Swapping side chains on a hemerythrin-like protein's minibinder

The target is a hemerythrin-like domain-containing protein from Eubacteriales.

Target sequence: MERNNEGAEPMINEMVRKHHQQIRRAIQELQEDVYQEQEVVNNQLWIALRIGTLTGILNVHLKYEDEQLYPYLLQHPREEVRAISKVFKKEMGDLSLIFESYKDKYLKKPDELVKNSSQFIIDTNSILYEISKRVEKEEHELFPLLD

Starting binder: MSRRAREAERRVRRLRREIRENPDEAPKRILEFLRRPDGRRDLEEFLEEAIRRGDIESAAFAQSLLALAQ

All structures and binding effects here are computed predictions, not measurements.

Is the mutant with Gly54Asp and Ala59Gln worth synthesizing for tighter binding? The binder's loop residue Gly54 grazes target Val60, and its Ala59, in helix 4, rests against target Gly56. No, it is predicted to bind far worse, with no reliable placement on the target. Glutamine may be too long to fit opposite Gly56.

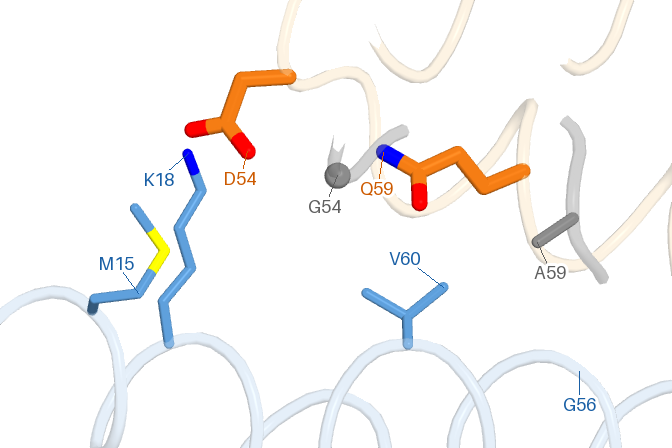
Ala59Gln and Gly54Asp near target Gly56 and Val60, with old side chains gray, new ones orange and target residues blue. Each close-up shows one of several predicted models, with close polar atoms joined by dashes; the text counts only contacts that most of the models share.

What do Glu57Asp and Ser64His do to the complex? In binder helix 4, Glu57 brushes target Gln22, while Ser64 sits against target Leu49 and Gly52. They are predicted to weaken it greatly, leaving the binding mode uncertain. A histidine ring may crowd the spot serine fills.

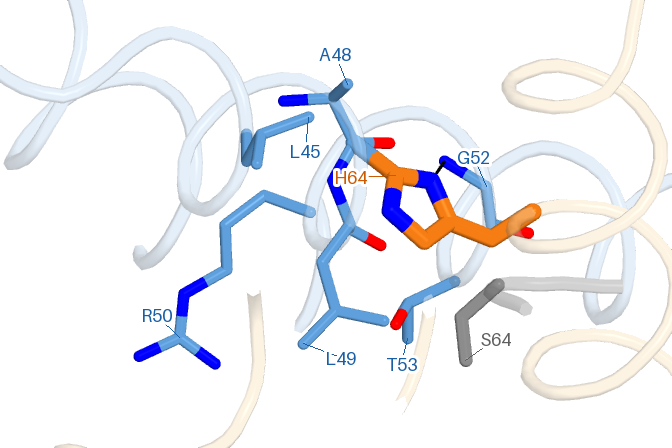
Ser64His near target Leu49, Gly52 and Thr53.

Do Ala67Gly and Gln70Glu strengthen or weaken the complex? Binder Ala67, in helix 4, lightly contacts target Ala48, Gly52 and Leu107, and the terminal Gln70 leans on target Lys108. They weaken it sharply in the model, and no dependable arrangement emerges. Glycine may loosen the helix, outweighing any attraction between glutamate and Lys108.

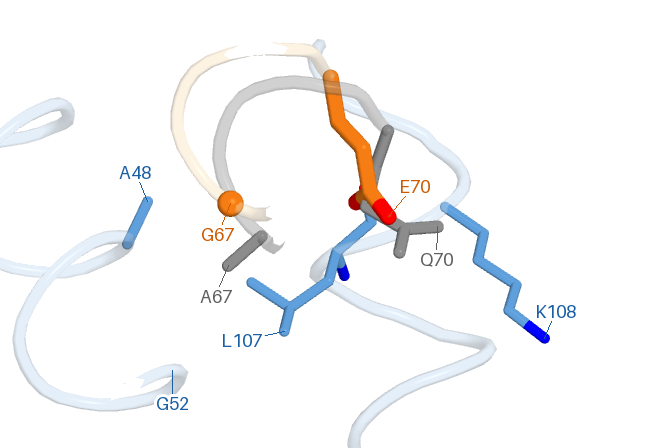
Gln70Glu and Ala67Gly near target Ala48, Gly52, Leu107 and Lys108.

What is the best estimate for Gly54Asp with Leu65Phe? Binder Gly54 skims target Val60, and Leu65, in helix 4, skims target Leu49. Binding is about preserved, by this estimate, so the starting design remains the template for further swaps. Asp54 forms a salt bridge with target Lys63, and Phe65 settles onto Leu49. Binder Pro27, Ile30 and Ser64 gain contact with target Leu45, Leu49 and Thr53 respectively, while Ala59 loses target Gly56. Since Asp54 is tolerated here, Ala59Gln is the likelier problem in the first mutant.

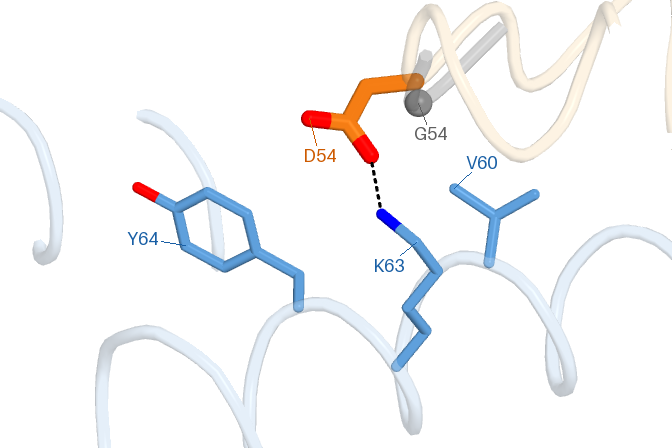
Gly54Asp near target Val60, Lys63 and Tyr64.

Would Ala67Trp with Gln70Asp be worth making? Binder Ala67 just reaches target Ala48, Gly52 and Leu107, and Gln70 lies against target Lys108. No, predicted binding is far worse. Trp67 presses on target Ala48, Ile51, Gly52 and Leu107, but Asp70 only grazes Leu107, and binder Ala59 leaves target Gly56. The large ring may wedge the helix away.

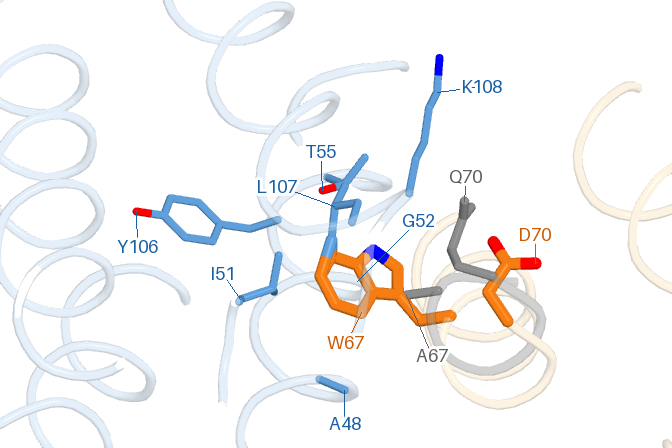
Ala67Trp and Gln70Asp near target Ala48, Ile51, Gly52, Leu107 and Lys108.

How do Arg52Asp and Ser64Ala affect the strength of the complex? Binder Arg52, in helix 3, brushes target Lys63, and Ser64 meets target Leu49 and Gly52. They strengthen it greatly in the prediction, and this mutant becomes the template. Asp52 makes a salt bridge with Lys63, replacing like charges with opposite ones. Ala64 stays against Leu49, where a small, nonpolar helix former plausibly suits better than serine. Either swap, or both, could supply the gain.

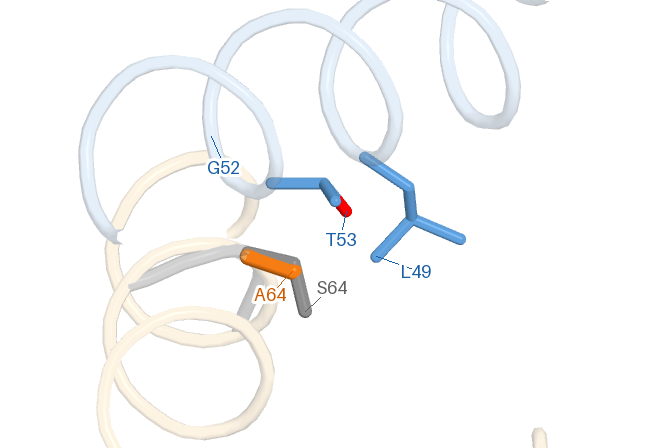
Ser64Ala near target Leu49, Gly52 and Thr53.

Do Glu57Asn and Ala60Leu tighten or loosen binding? Binder Glu57 lightly touches target Gln22, and Ala60, in helix 4, nestles against target Thr53 and Ile57. They are predicted to loosen it severely, with no trustworthy docking. Leucine may overfill alanine's niche, and asparagine is a poorer helix former than glutamate.

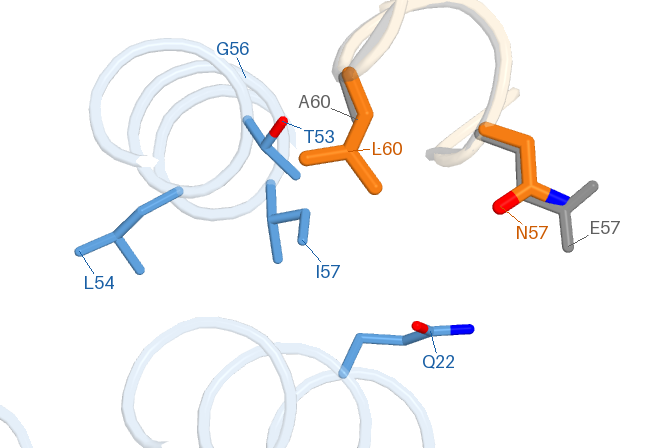
Ala60Leu and Glu57Asn overlaid on the template's pose, near target Gln22, Thr53 and Ile57.

Where does the estimate fall for Ala64Ile with Ala67Tyr? Binder Ala64 rests on target Leu49, and Ala67 skims target Ala48, Gly52 and Leu107. Binding weakens greatly, by this estimate, and the binder finds no clear seat. Both swaps add bulk near Gly52, whose lack of a side chain probably lets the helices lie close.

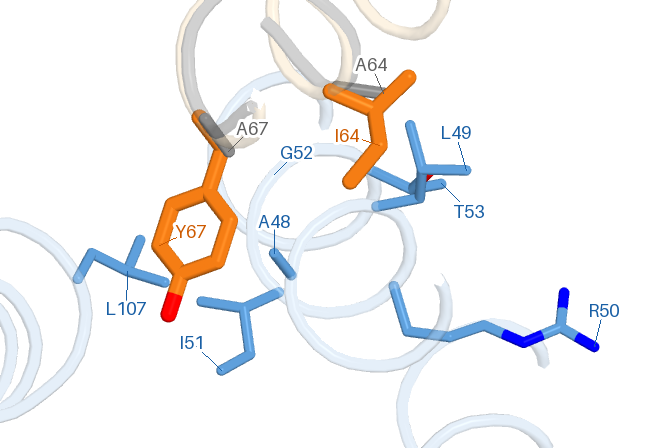
Ala67Tyr and Ala64Ile overlaid on the template's pose, near target Ala48, Leu49, Gly52 and Leu107.

Is Asp52Glu with Leu68Trp a mutant worth synthesizing? Binder Asp52 pairs with target Lys63, and Leu68, in helix 4, covers target Leu45 and Leu49. No, it is expected to bind worse. Glu52 keeps the salt bridge and Trp68 meets the same leucines, so the contacts do not explain the loss.

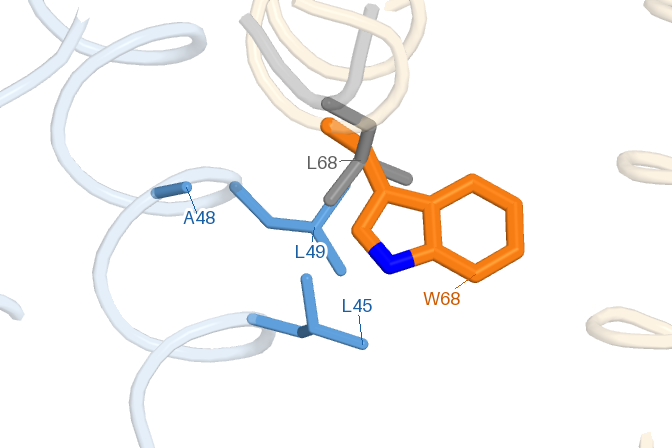
Leu68Trp near target Leu45, Ala48 and Leu49.

What happens to the complex with Ala64Glu and Leu68Met? Binder Ala64 and Leu68 both lie on target Leu49, and Leu68 also reaches target Leu45. It is predicted to weaken greatly, with no reliable bound arrangement. Methionine is a conservative swap, so the likelier cause is a long, charged glutamate in a tight, greasy spot.

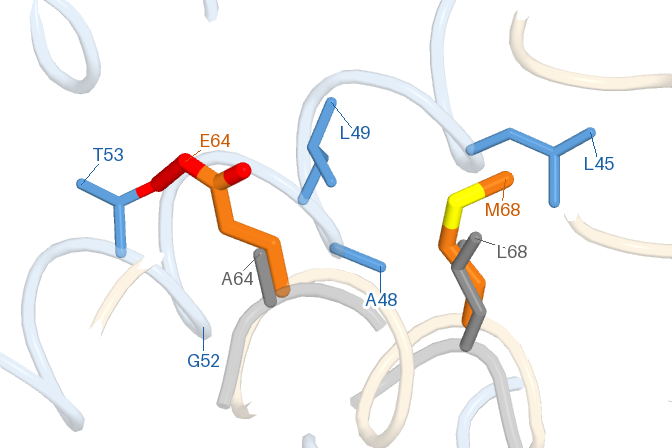
Ala64Glu and Leu68Met near target Leu45, Leu49, Gly52 and Thr53.

Do Ile56Ala and Gln70Asn strengthen or weaken binding? Binder Ile56, in helix 4, fits among target His19, Gln22, Ile57 and Val60, while Gln70 now only grazes target Leu107 and Lys108. They weaken it, according to the model. Ala56 retains only Val60, and Asn70 brushes Leu107. Trimming the isoleucine probably leaves a hydrophobic hollow unfilled.

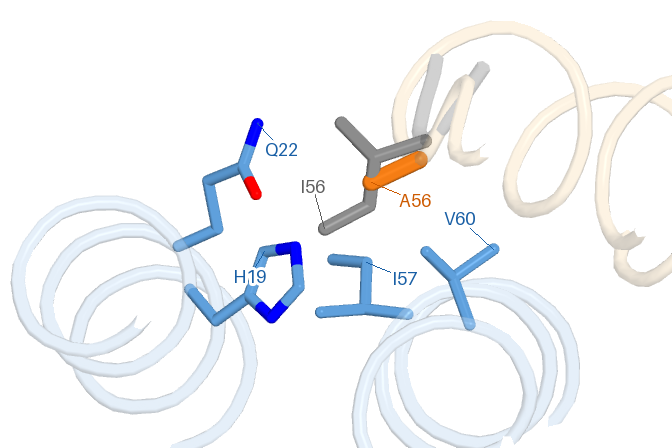
Ile56Ala near target His19, Gln22, Ile57 and Val60.

What is the best guess for Ala64Gln with Gln70Leu? Binder Ala64 sits on target Leu49, and Gln70 skims target Leu107 and Lys108. Binding is far weaker, by this estimate, and its geometry is unresolved. Every larger residue tried at binder position 64, whether charged, polar or greasy, accompanies a large loss. That suggests a size limit, though each comes with a second swap.

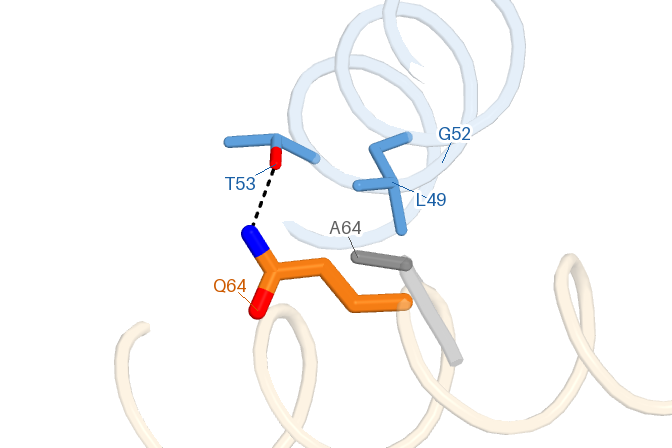
Ala64Gln near target Leu49, Gly52 and Thr53.

Would Pro27Ile with Arg41Gly merit synthesis? Neither binder Pro27, in helix 2, nor Arg41, in helix 3, keeps lasting contact with the target. Yes, it is predicted to bind better, and it becomes the template. Ile27 lies against target Leu45, while Gly41 stays out of the interface. Binder Ile30 gains target Leu49, and Ala64 gains target Gly52 and Thr53. Recruiting helix 2 to the leucine patch plausibly helps, although Gly41 may contribute indirectly.

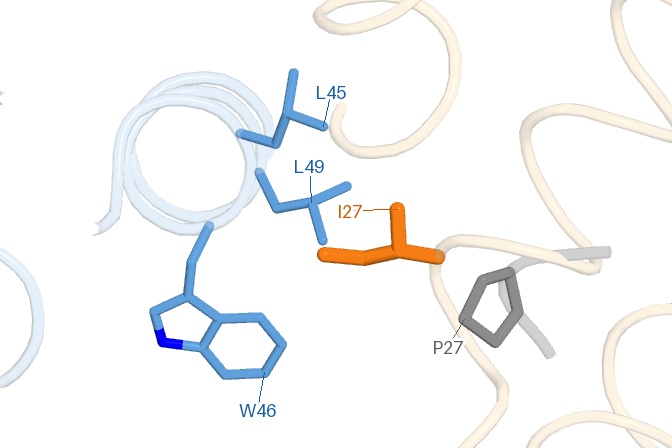
Pro27Ile near target Leu45, Trp46 and Leu49.

What do Leu65Met and Ala67Ile do to the strength of the complex? Binder Leu65 brushes target Leu49, and Ala67 brushes target Ala48, Gly52 and Leu107. They weaken it in the prediction. Met65 remains peripheral and Ile67 presses more firmly on alanine's neighbors, but binder Leu68 loses target Leu45. As with tryptophan, bulk at position 67 may cost contact elsewhere along the helix.

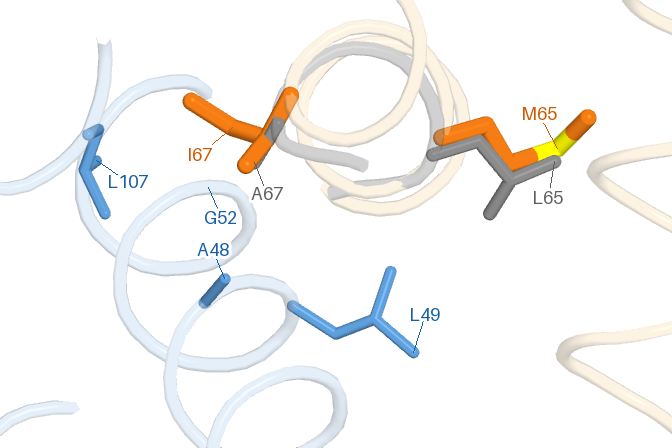
Ala67Ile and Leu65Met near target Ala48, Leu49, Gly52 and Leu107.

Do Ala59Leu and Gln63Thr reinforce or weaken the complex? Binder Ala59 now grazes target Gly56 and Val60. Its helix 4 neighbor Gln63 lies across target Gly52, Thr55 and Gly56 and hydrogen bonds to target Asn59. They are predicted to weaken it greatly, leaving no convincing fit. Threonine is probably too short for that hydrogen bond, and leucine may crowd Gly56.

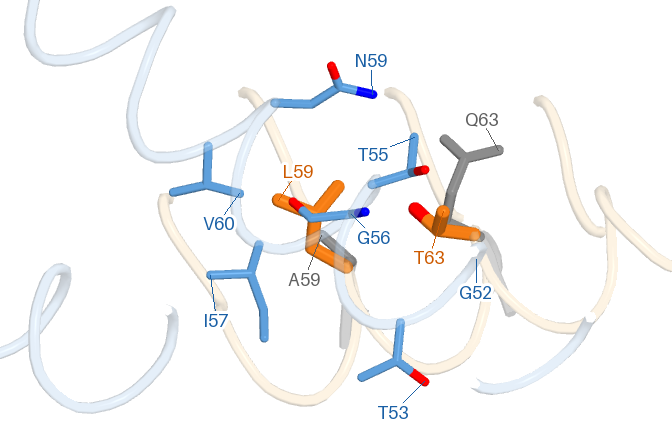
Gln63Thr and Ala59Leu overlaid on the template's pose, near target Gly52, Thr55, Gly56, Asn59 and Val60.

How is binding estimated to respond to Ile27Asn with Ala59Thr? Binder Ile27 rests on target Leu45, and Ala59 skims target Gly56 and Val60. It falls steeply, by this estimate, and the binder's placement is uncertain. Polar asparagine likely suits Leu45 poorly, and threonine again enlarges position 59, so either could be responsible.

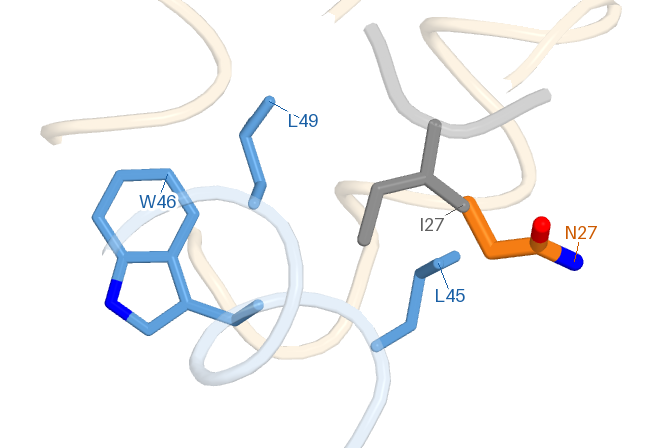
Ile27Asn near target Leu45, Trp46 and Leu49.

Is Lys28Arg with Gln70Asn worth making for tighter binding? Binder Lys28, in helix 2, has no persistent target contact, and Gln70 just reaches target Leu107 and Lys108. Probably not; predicted binding is about unchanged, and the template stays. Arg28 remains clear of the target, and Asn70 keeps the same light contacts. This tolerance points to Ile56Ala as the cause of the earlier loss alongside Gln70Asn.

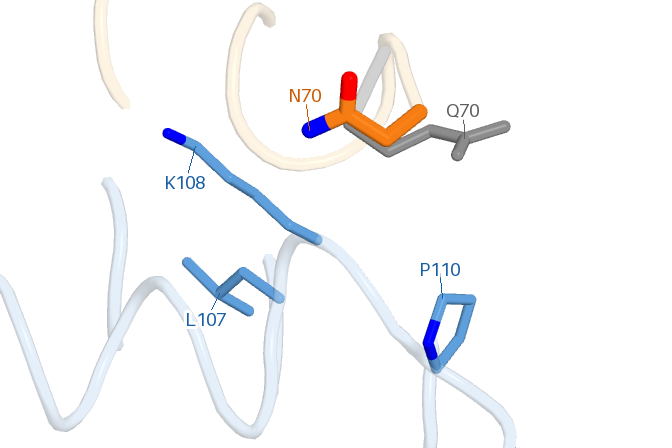
Gln70Asn near target Leu107, Lys108 and Pro110.

The best design overall carries Pro27Ile, Arg41Gly, Arg52Asp and Ser64Ala. It has a confidently modelled interface and is predicted to bind far better than the start.

Final binder: MSRRAREAERRVRRLRREIRENPDEAIKRILEFLRRPDGRGDLEEFLEEAIDRGDIESAAFAQALLALAQ

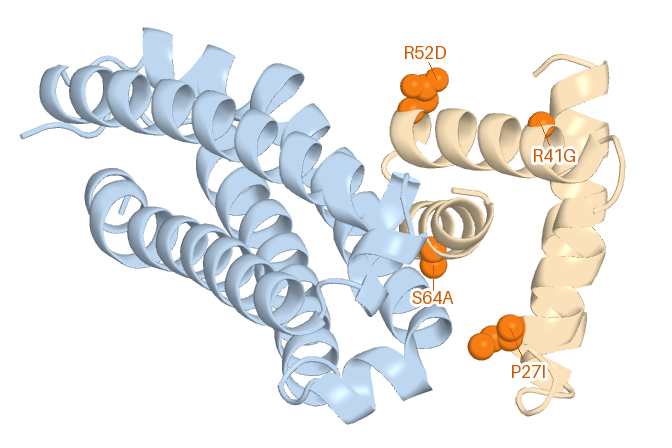
The final complex, with the target pale blue, the binder pale orange and side chains that differ from the start as orange spheres.

So what does this target want? The predictions favor laying binder helix 4 closely over target Gly52 and Gly56, with alanine at binder positions 59, 60, 64 and 67. Binder Gln63 supplies the reach to hydrogen bond with target Asn59, and in the final model Glu57 does the same with target Gln22.

Larger aliphatic side chains are favored on the flanks. Binder Ile56 fills the space among target His19, Gln22, Ile57 and Val60, while binder Ile27, Ile30 and Leu68 cover target Leu45 and Leu49. Binder Ile51 rests against target Lys63. Nearby, aspartate at binder position 52 looks preferable to arginine, although its salt bridge is not among the final model's main contacts.

The predictions argue against enlarging those alanines, putting glycine at binder position 67, shortening Ile56 or Gln63, or bringing polar groups onto the leucine patch. Because the swaps come in pairs, these single-position preferences remain inferences.